Interviewer: The target is a putative addiction module antidote protein from Piscirickettsiaceae, possibly just one domain of it: MKTKPYNPFDHLLNRDEISEYLTAAIEDDDPTVFITALGHVIRHKGVAATAKESGLNRESLYKFISGKTKPQWNTVSKLTHSMGVKLTASM

The starting design is a 90-residue minibinder: SEKDELLEAQKELVEALKDKKASPKKIVKKVKRALKKQAKVEGIPFDDDEDDEEDDAGALIKLDRIIRKFDAASGGGGLYLPEELLKQLQ

In silico complex, binder last:
């Protein structure tokens, strides 16, 4: 029986749940949870499309998706703005 | 058998993925079951006894944690599905 790897995020992120996912991820006490969630969304939307929309180069996006680096805020800010993700603060 | 149980878990997961009304929580639960059965077949020590029923908002975060835990236990492996079942998801 022939098997292939399957990434469940490919299916789940096709359903209008990205906003809810990112909201839950930013609320987590572990800051890497949001970075990881953004990586899944980038992979889902496509690196080329994300680069065009955000102004980030492909190398920066691949590093971001890898999860092996600590991204600069500038990178996170460009990604969230390009995706229409509104980050609000309340005190 | 363990292989039969794995195939059944994989079929249940694929059926849930085809159902547009299935919640993310339901799909994540099926992924966890499939990974547990796959671990038994592959001889990987993977036993996630944390039964966390979360709402749909937290389900994708839980999925990421489950996949990362399995990746660590398997030395870089992930969820595998039979190609025949994957064709149903086109």
């Amino acid at each position: 029986m022939k098997t292939k790897p399957y990434n469940p995020f490919d299916h789940l992120l096709n359903r209008d749940e990205i906003s809810e996912y990112l909201t839950a991820a930013i609320e987590d006490d572990d800051p890497t949870v949001f970075i990881t969630a953004l990586g899944h969304v980038i992979r889902h939307k496509g690196v080329a499309a994300t680069a065009k929309e955000s102004g980030l180069n492909r190398e920066s996006l691949y590093k971001f998706i890898s999860g092996k680096t600590k991204p600069q805020w500038n990178t996170v800010s460009k990604l969230t703005h390009s995706m229409g993700v509104k980050l609000t603060a309340s005190m | 058998s363990e292989k039969d149980e794995l195939l059944e878990a994989q079929k249940e997961l694929v059926e849930a993925l085809k159902d547009k009304k299935a919640s993310p929580k339901k799909i994540v639960k099926k992924v966890k079951r499939a990974l547990k059965k796959q671990a038994k077949v592959e001889g990987i020590p993977f036993d996630d006894d944390e039964d966390d029923e979360e709402d749909d908002a937290g389900a994708l975060i839980k999925l990421d944690r489950i996949i990362r835990k399995f990746d660590a236990a398997s030395g870089g492996g992930g969820l595998y599905l039979p190609e025949e079942l994957l064709k149903q998801l086109q």

Where do they meet?

Designer: The binder's third helix lies against the target's helices, around Phe9, Tyr21 and Val33, while a short binder strand pairs with the target's N-terminal stretch, Lys2 to Tyr6. Every structure and binding effect here is computed, not measured.

Interviewer: The first round changes the binder's third helix: Leu63→Lys + Ile67→Val + Arg68→Phe. What happens?

Designer: It is predicted to diminish binding sharply, so we keep the starting design. Leu63 and Ile67 originally cover the target's Pro8 and Phe9, and Arg68 grazes its Thr36. The variant has no reliable placement, so its contacts are unknown.

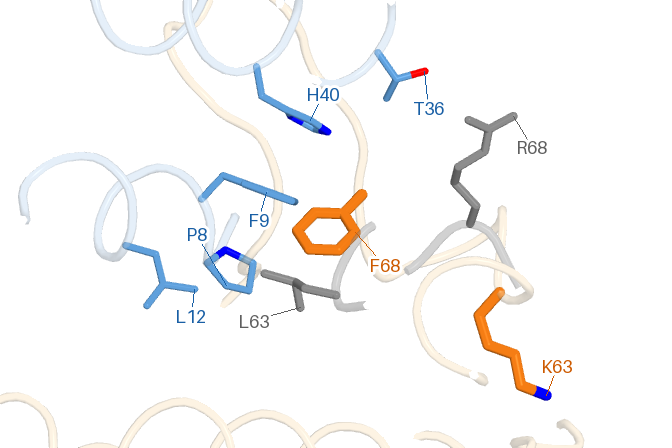
Arg68→Phe and Leu63→Lys, overlaid on the earlier pose near target Pro8, Phe9 and Thr36, with old side chains gray, new ones orange and target residues blue. These views use one predicted model apiece and draw its polar contacts as dashes; the text goes by what most predictions agree on, which may be fewer bonds.

Interviewer: And Leu63→Lys alone?

Designer: That is predicted to be damaging, though less so, and is dropped. Again the binder finds no dependable position. A charged lysine probably suits the nonpolar target Pro8 and Phe9 poorly.

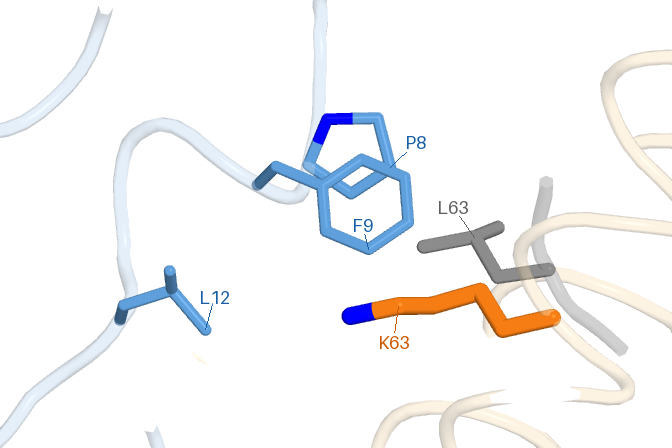
Leu63→Lys beside target Pro8, Phe9 and Leu12.

Interviewer: What about its neighbor, Asp64→Asn?

Designer: It is predicted to boost binding greatly, giving the best design so far. Aspartate touches target Phe9 and hydrogen-bonds to His40. Asparagine instead hydrogen-bonds to target Tyr21 and the backbone of Val33, and rests against Val33 and Thr36. Its neutral amide can donate hydrogen bonds and is probably easier to bury than a charge.

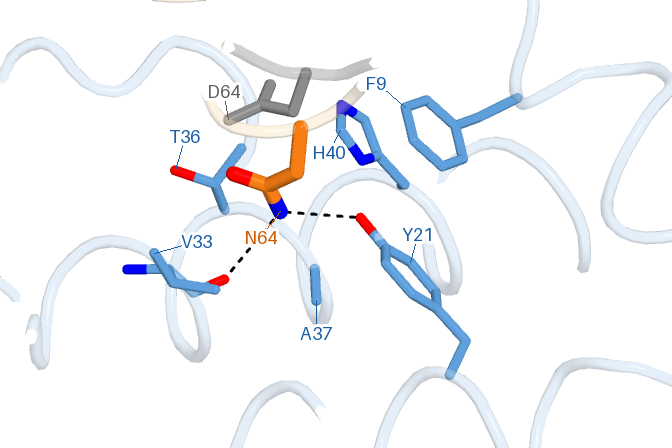
Asp64→Asn among target Phe9, Tyr21, Val33, Thr36 and His40.

Interviewer: Building on that, Leu7→Arg + Ile61→Arg + Leu81→Ile?

Designer: The trio is predicted to diminish binding and is set aside. In the first helix, position 7 lets go of target Met1. In the third, Arg61 gains a salt bridge to target Asp28 but gives up Tyr21 and Val33, possibly a poor trade for nonpolar packing. Ile81 preserves the strand's contacts.

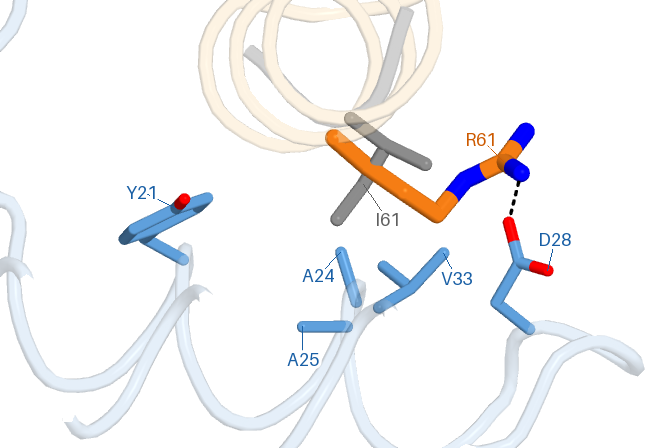
Ile61→Arg near target Tyr21, Ala24, Ala25, Asp28 and Val33.

Interviewer: How does Ile67→Tyr fare?

Designer: It is predicted to be damaging, so isoleucine stays. Tyrosine still touches target Pro8 and Phe9, while contacts with Arg15 and His11 fall away elsewhere. The ring may be too bulky, though the contacts don't establish that.

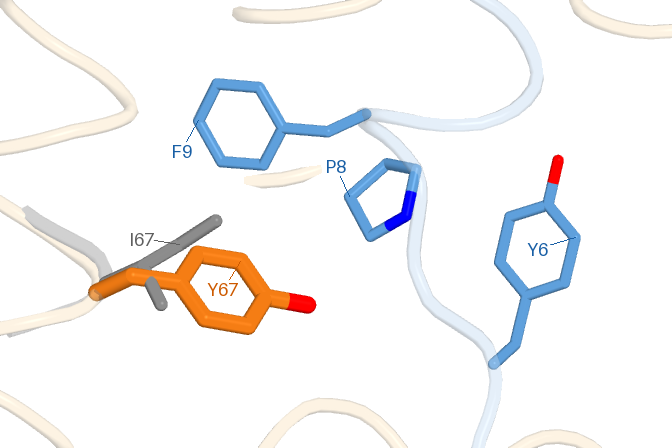
Ile67→Tyr beside target Tyr6, Pro8 and Phe9.

Interviewer: Take Leu60→Asn + Tyr80→Gln.

Designer: Together they are predicted to diminish binding severely, and neither is kept. Leu60, in the third helix, fits among target Phe9, Leu12 and Tyr21; polar asparagine loses Leu12. On the strand, Gln80 hydrogen-bonds to target Thr3 and keeps Pro5, but loses the ring's contact with Lys4. Both give up nonpolar surface, so either could be responsible.

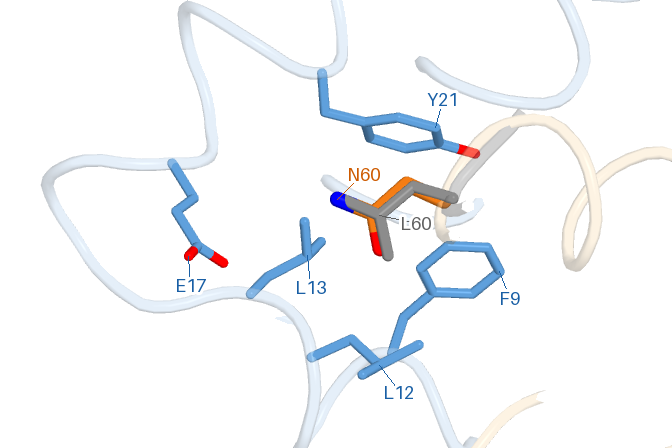
Leu60→Asn among target Phe9, Leu12 and Tyr21.

Interviewer: And Leu89→Met, in the binder's last helix?

Designer: That is predicted to be damaging, and leucine remains. It touches target Tyr6 and His11, whereas methionine reaches only Tyr6. A branched side chain may fill this spot better.

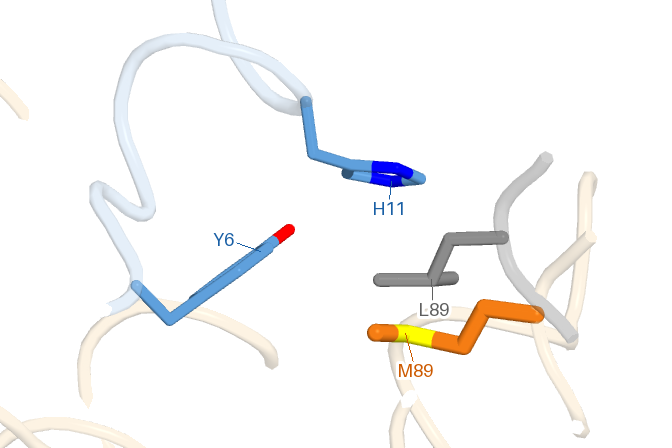
Leu89→Met beside target Tyr6 and His11.

Interviewer: What comes of Ala22→Phe + Ile27→Tyr?

Designer: The pair is predicted to be highly damaging and is discarded. Beforehand, the loop backbone at Ala22 hydrogen-bonds to target Arg15, and Ile27, in the second helix, touches target Leu12 and Arg15. Afterwards the binder's placement is uncertain. One or both rings may crowd this corner.

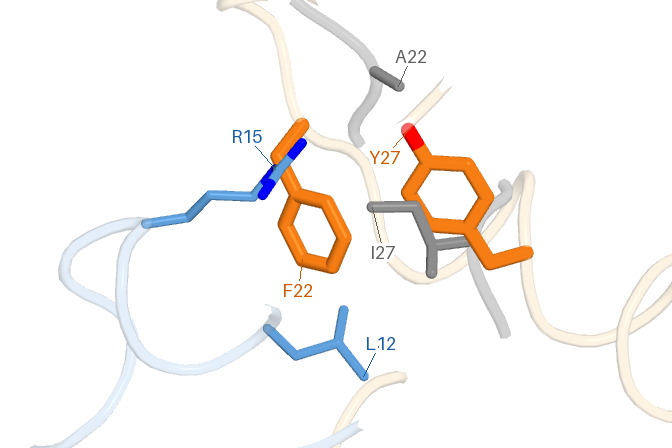
Ile27→Tyr and Ala22→Phe, overlaid on the earlier pose near target Leu12 and Arg15.

Interviewer: How about Asp55→Ser + Ile67→Met?

Designer: This round is predicted to boost binding, and becomes the best design so far. Position 55, in a loop, has no lasting target contact either way. Met67 keeps target Pro8 but releases Phe9, while binder Leu63 regains Pro8. Methionine's flexibility might help, as might removing a negative charge when the target site is partly acidic; the two can't be separated.

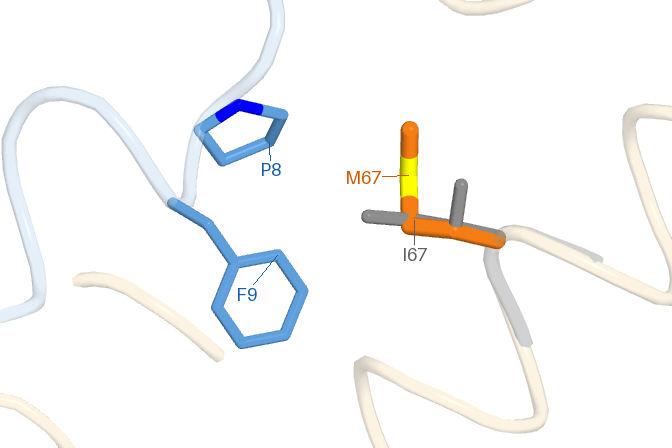
Ile67→Met beside target Pro8 and Phe9.

Interviewer: From there, Asn64→Asp + Met67→Ile + Leu79→Met?

Designer: They are predicted to diminish binding heavily, so we keep none. Asp64 returns to target Phe9 and His40, abandoning the hydrogen bonds to Tyr21 and Val33. Ile67 regains target Phe9, and Met79, just before the strand, adds Pro8. Given asparagine's earlier effect alone, its removal is the likeliest cause.

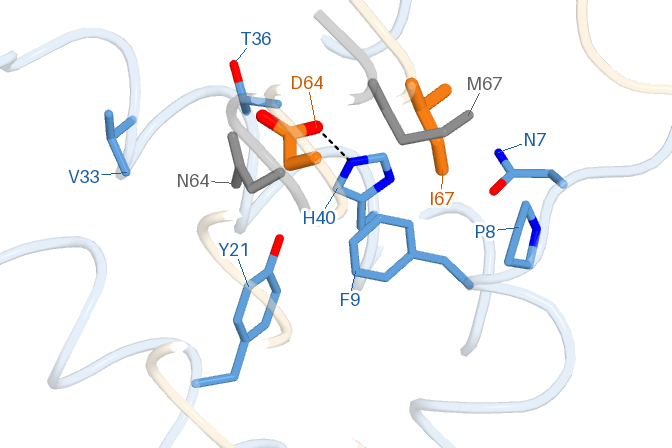
Asn64→Asp and Met67→Ile near target Pro8, Phe9, Tyr21, Val33 and His40.

Interviewer: On the strand, what does Tyr80→Trp + Leu81→Tyr do?

Designer: It is predicted to be damaging and isn't adopted. Tyr80 spans target Thr3, Lys4 and Pro5; tryptophan touches only Thr3. Tyr81 retains leucine's contacts, but binder Glu83 loses its salt bridge to target Lys4. Larger rings may sit awkwardly along this stretch.

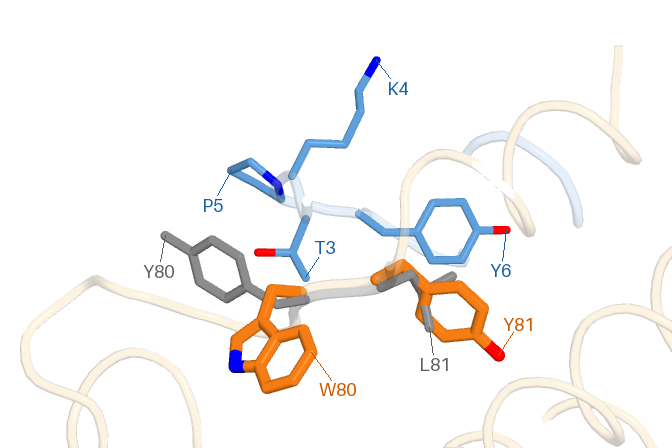
Leu81→Tyr and Tyr80→Trp along target Thr3 to Tyr6.

Interviewer: And Leu79→Met by itself?

Designer: It is predicted to be tolerated, without a gain, so leucine stays. The backbone hydrogen bond to target Tyr6 persists, as it needs no particular side chain. Methionine adds target Pro8, perhaps offset by binder Tyr80 slipping off Lys4 and Pro5.

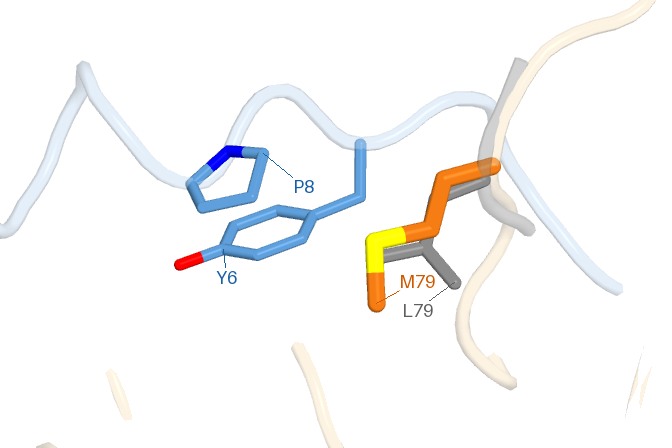
Leu79→Met beside target Tyr6 and Pro8.

Interviewer: What about Pro24→Gln + Met67→Ile + Leu81→Glu?

Designer: These are predicted to be very damaging, and all are dropped. In the second helix, proline merely touches target Glu17, while Gln24 hydrogen-bonds to it and to Leu12's backbone. Ile67 again adds target Phe9. But Glu81 loses the backbone hydrogen bond to target Lys4 and puts a charge against Tyr6. Disrupted strand pairing may outweigh the additions.

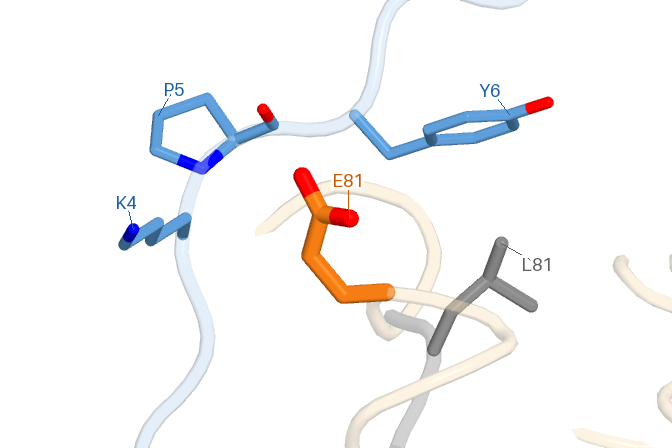
Leu81→Glu beside target Lys4, Pro5 and Tyr6.

Interviewer: Back in the third helix, Ile61→Val?

Designer: It is predicted to be neutral, leaving the best design so far in place. Valine keeps target Tyr21, Ala24 and Ala25, and touches Asp28 instead of Val33. A smaller branched, nonpolar side chain apparently suffices.

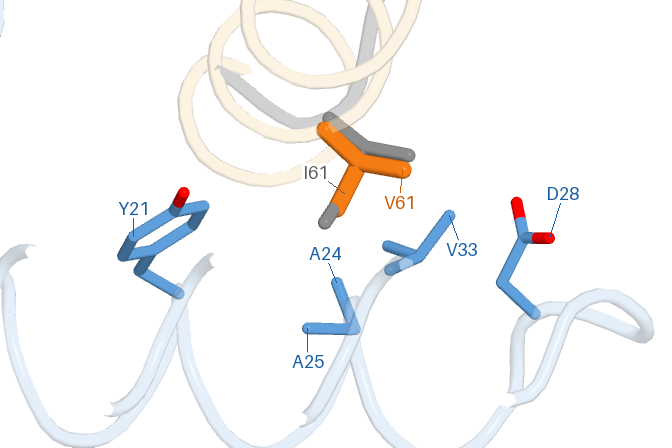
Ile61→Val among target Tyr21, Ala24, Ala25, Asp28 and Val33.

Interviewer: And Leu17→Ile + Asp49→Glu + Ile61→Val?

Designer: That combination is predicted to be advantageous, making it the best design so far. Ile17, in the first helix, keeps target Tyr6 and His11 and adds a backbone hydrogen bond to Arg15. Loop position 49 stays away from the target, and Val61 sits as it does alone. Elsewhere, binder Val28 meets target Leu12, and binder Arg68 hydrogen-bonds to target Thr32. Since valine alone is neutral, the gain presumably involves the other changes.

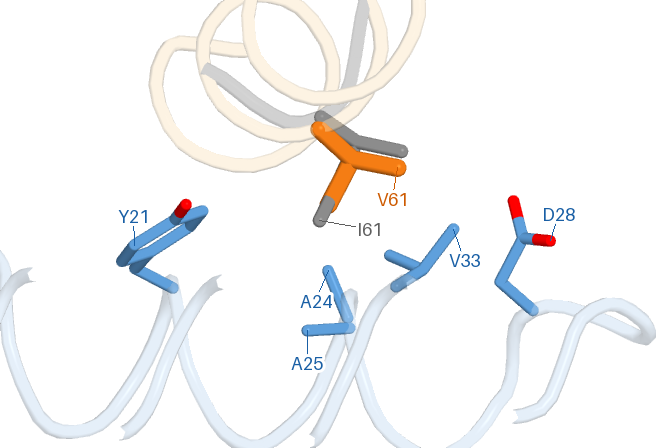
Ile61→Val beside target Tyr21, Ala24, Ala25, Asp28 and Val33.

Interviewer: Then Ile17→Val + Asp19→Lys + Ile27→Thr?

Designer: They are predicted to be tolerated, with no advantage, and aren't carried forward. Val17 retains only target His11, loop position 19 loses its backbone hydrogen bond to target Arg15, and Thr27 still touches target Leu12. Binder Leu13 picks up target Tyr6, which may compensate.

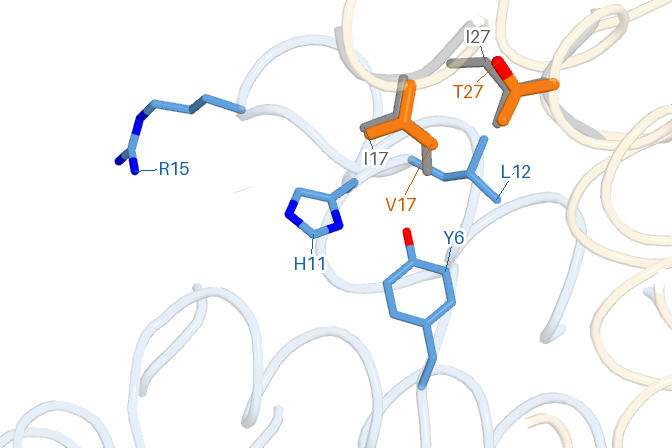
Ile17→Val and Ile27→Thr near target Tyr6, His11, Leu12 and Arg15.

Interviewer: Which design is best overall?

Designer: The one carrying Leu17→Ile + Asp49→Glu + Asp55→Ser + Ile61→Val + Asp64→Asn + Ile67→Met. Its modelled interface is confident, and it is predicted to boost binding greatly over the start.

Its sequence is: SEKDELLEAQKELVEAIKDKKASPKKIVKKVKRALKKQAKVEGIPFDDEEDDEESDAGALVKLNRIMRKFDAASGGGGLYLPEELLKQLQ

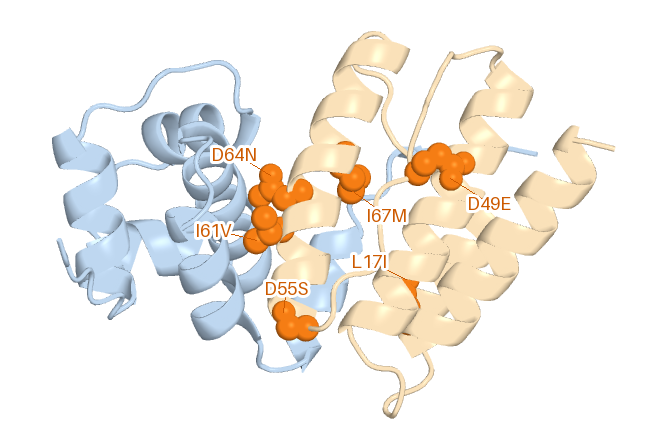
The final complex, with the target pale blue, the binder pale orange and side chains that differ from the start as orange spheres.

Interviewer: What does this target want from a binder?

Designer: Most clearly, the predictions favor asparagine over aspartate at binder position 64, hydrogen-bonding to target Tyr21 and Val33. Around it they favor nonpolar side chains: leucine at 60 and 63, isoleucine or valine at 61, and probably methionine at 67. They also favor an intact strand pairing, with Tyr80 and Leu81 along the target's N-terminus, and Leu89 against target Tyr6 and His11.

They disfavor lysine at 63, tyrosine at 67 and methionine at 89. Less certainly, because these changes come in groups, they suggest avoiding polar or charged side chains at 60, 61 and 81, and larger rings at 22, 27, 80 and 81.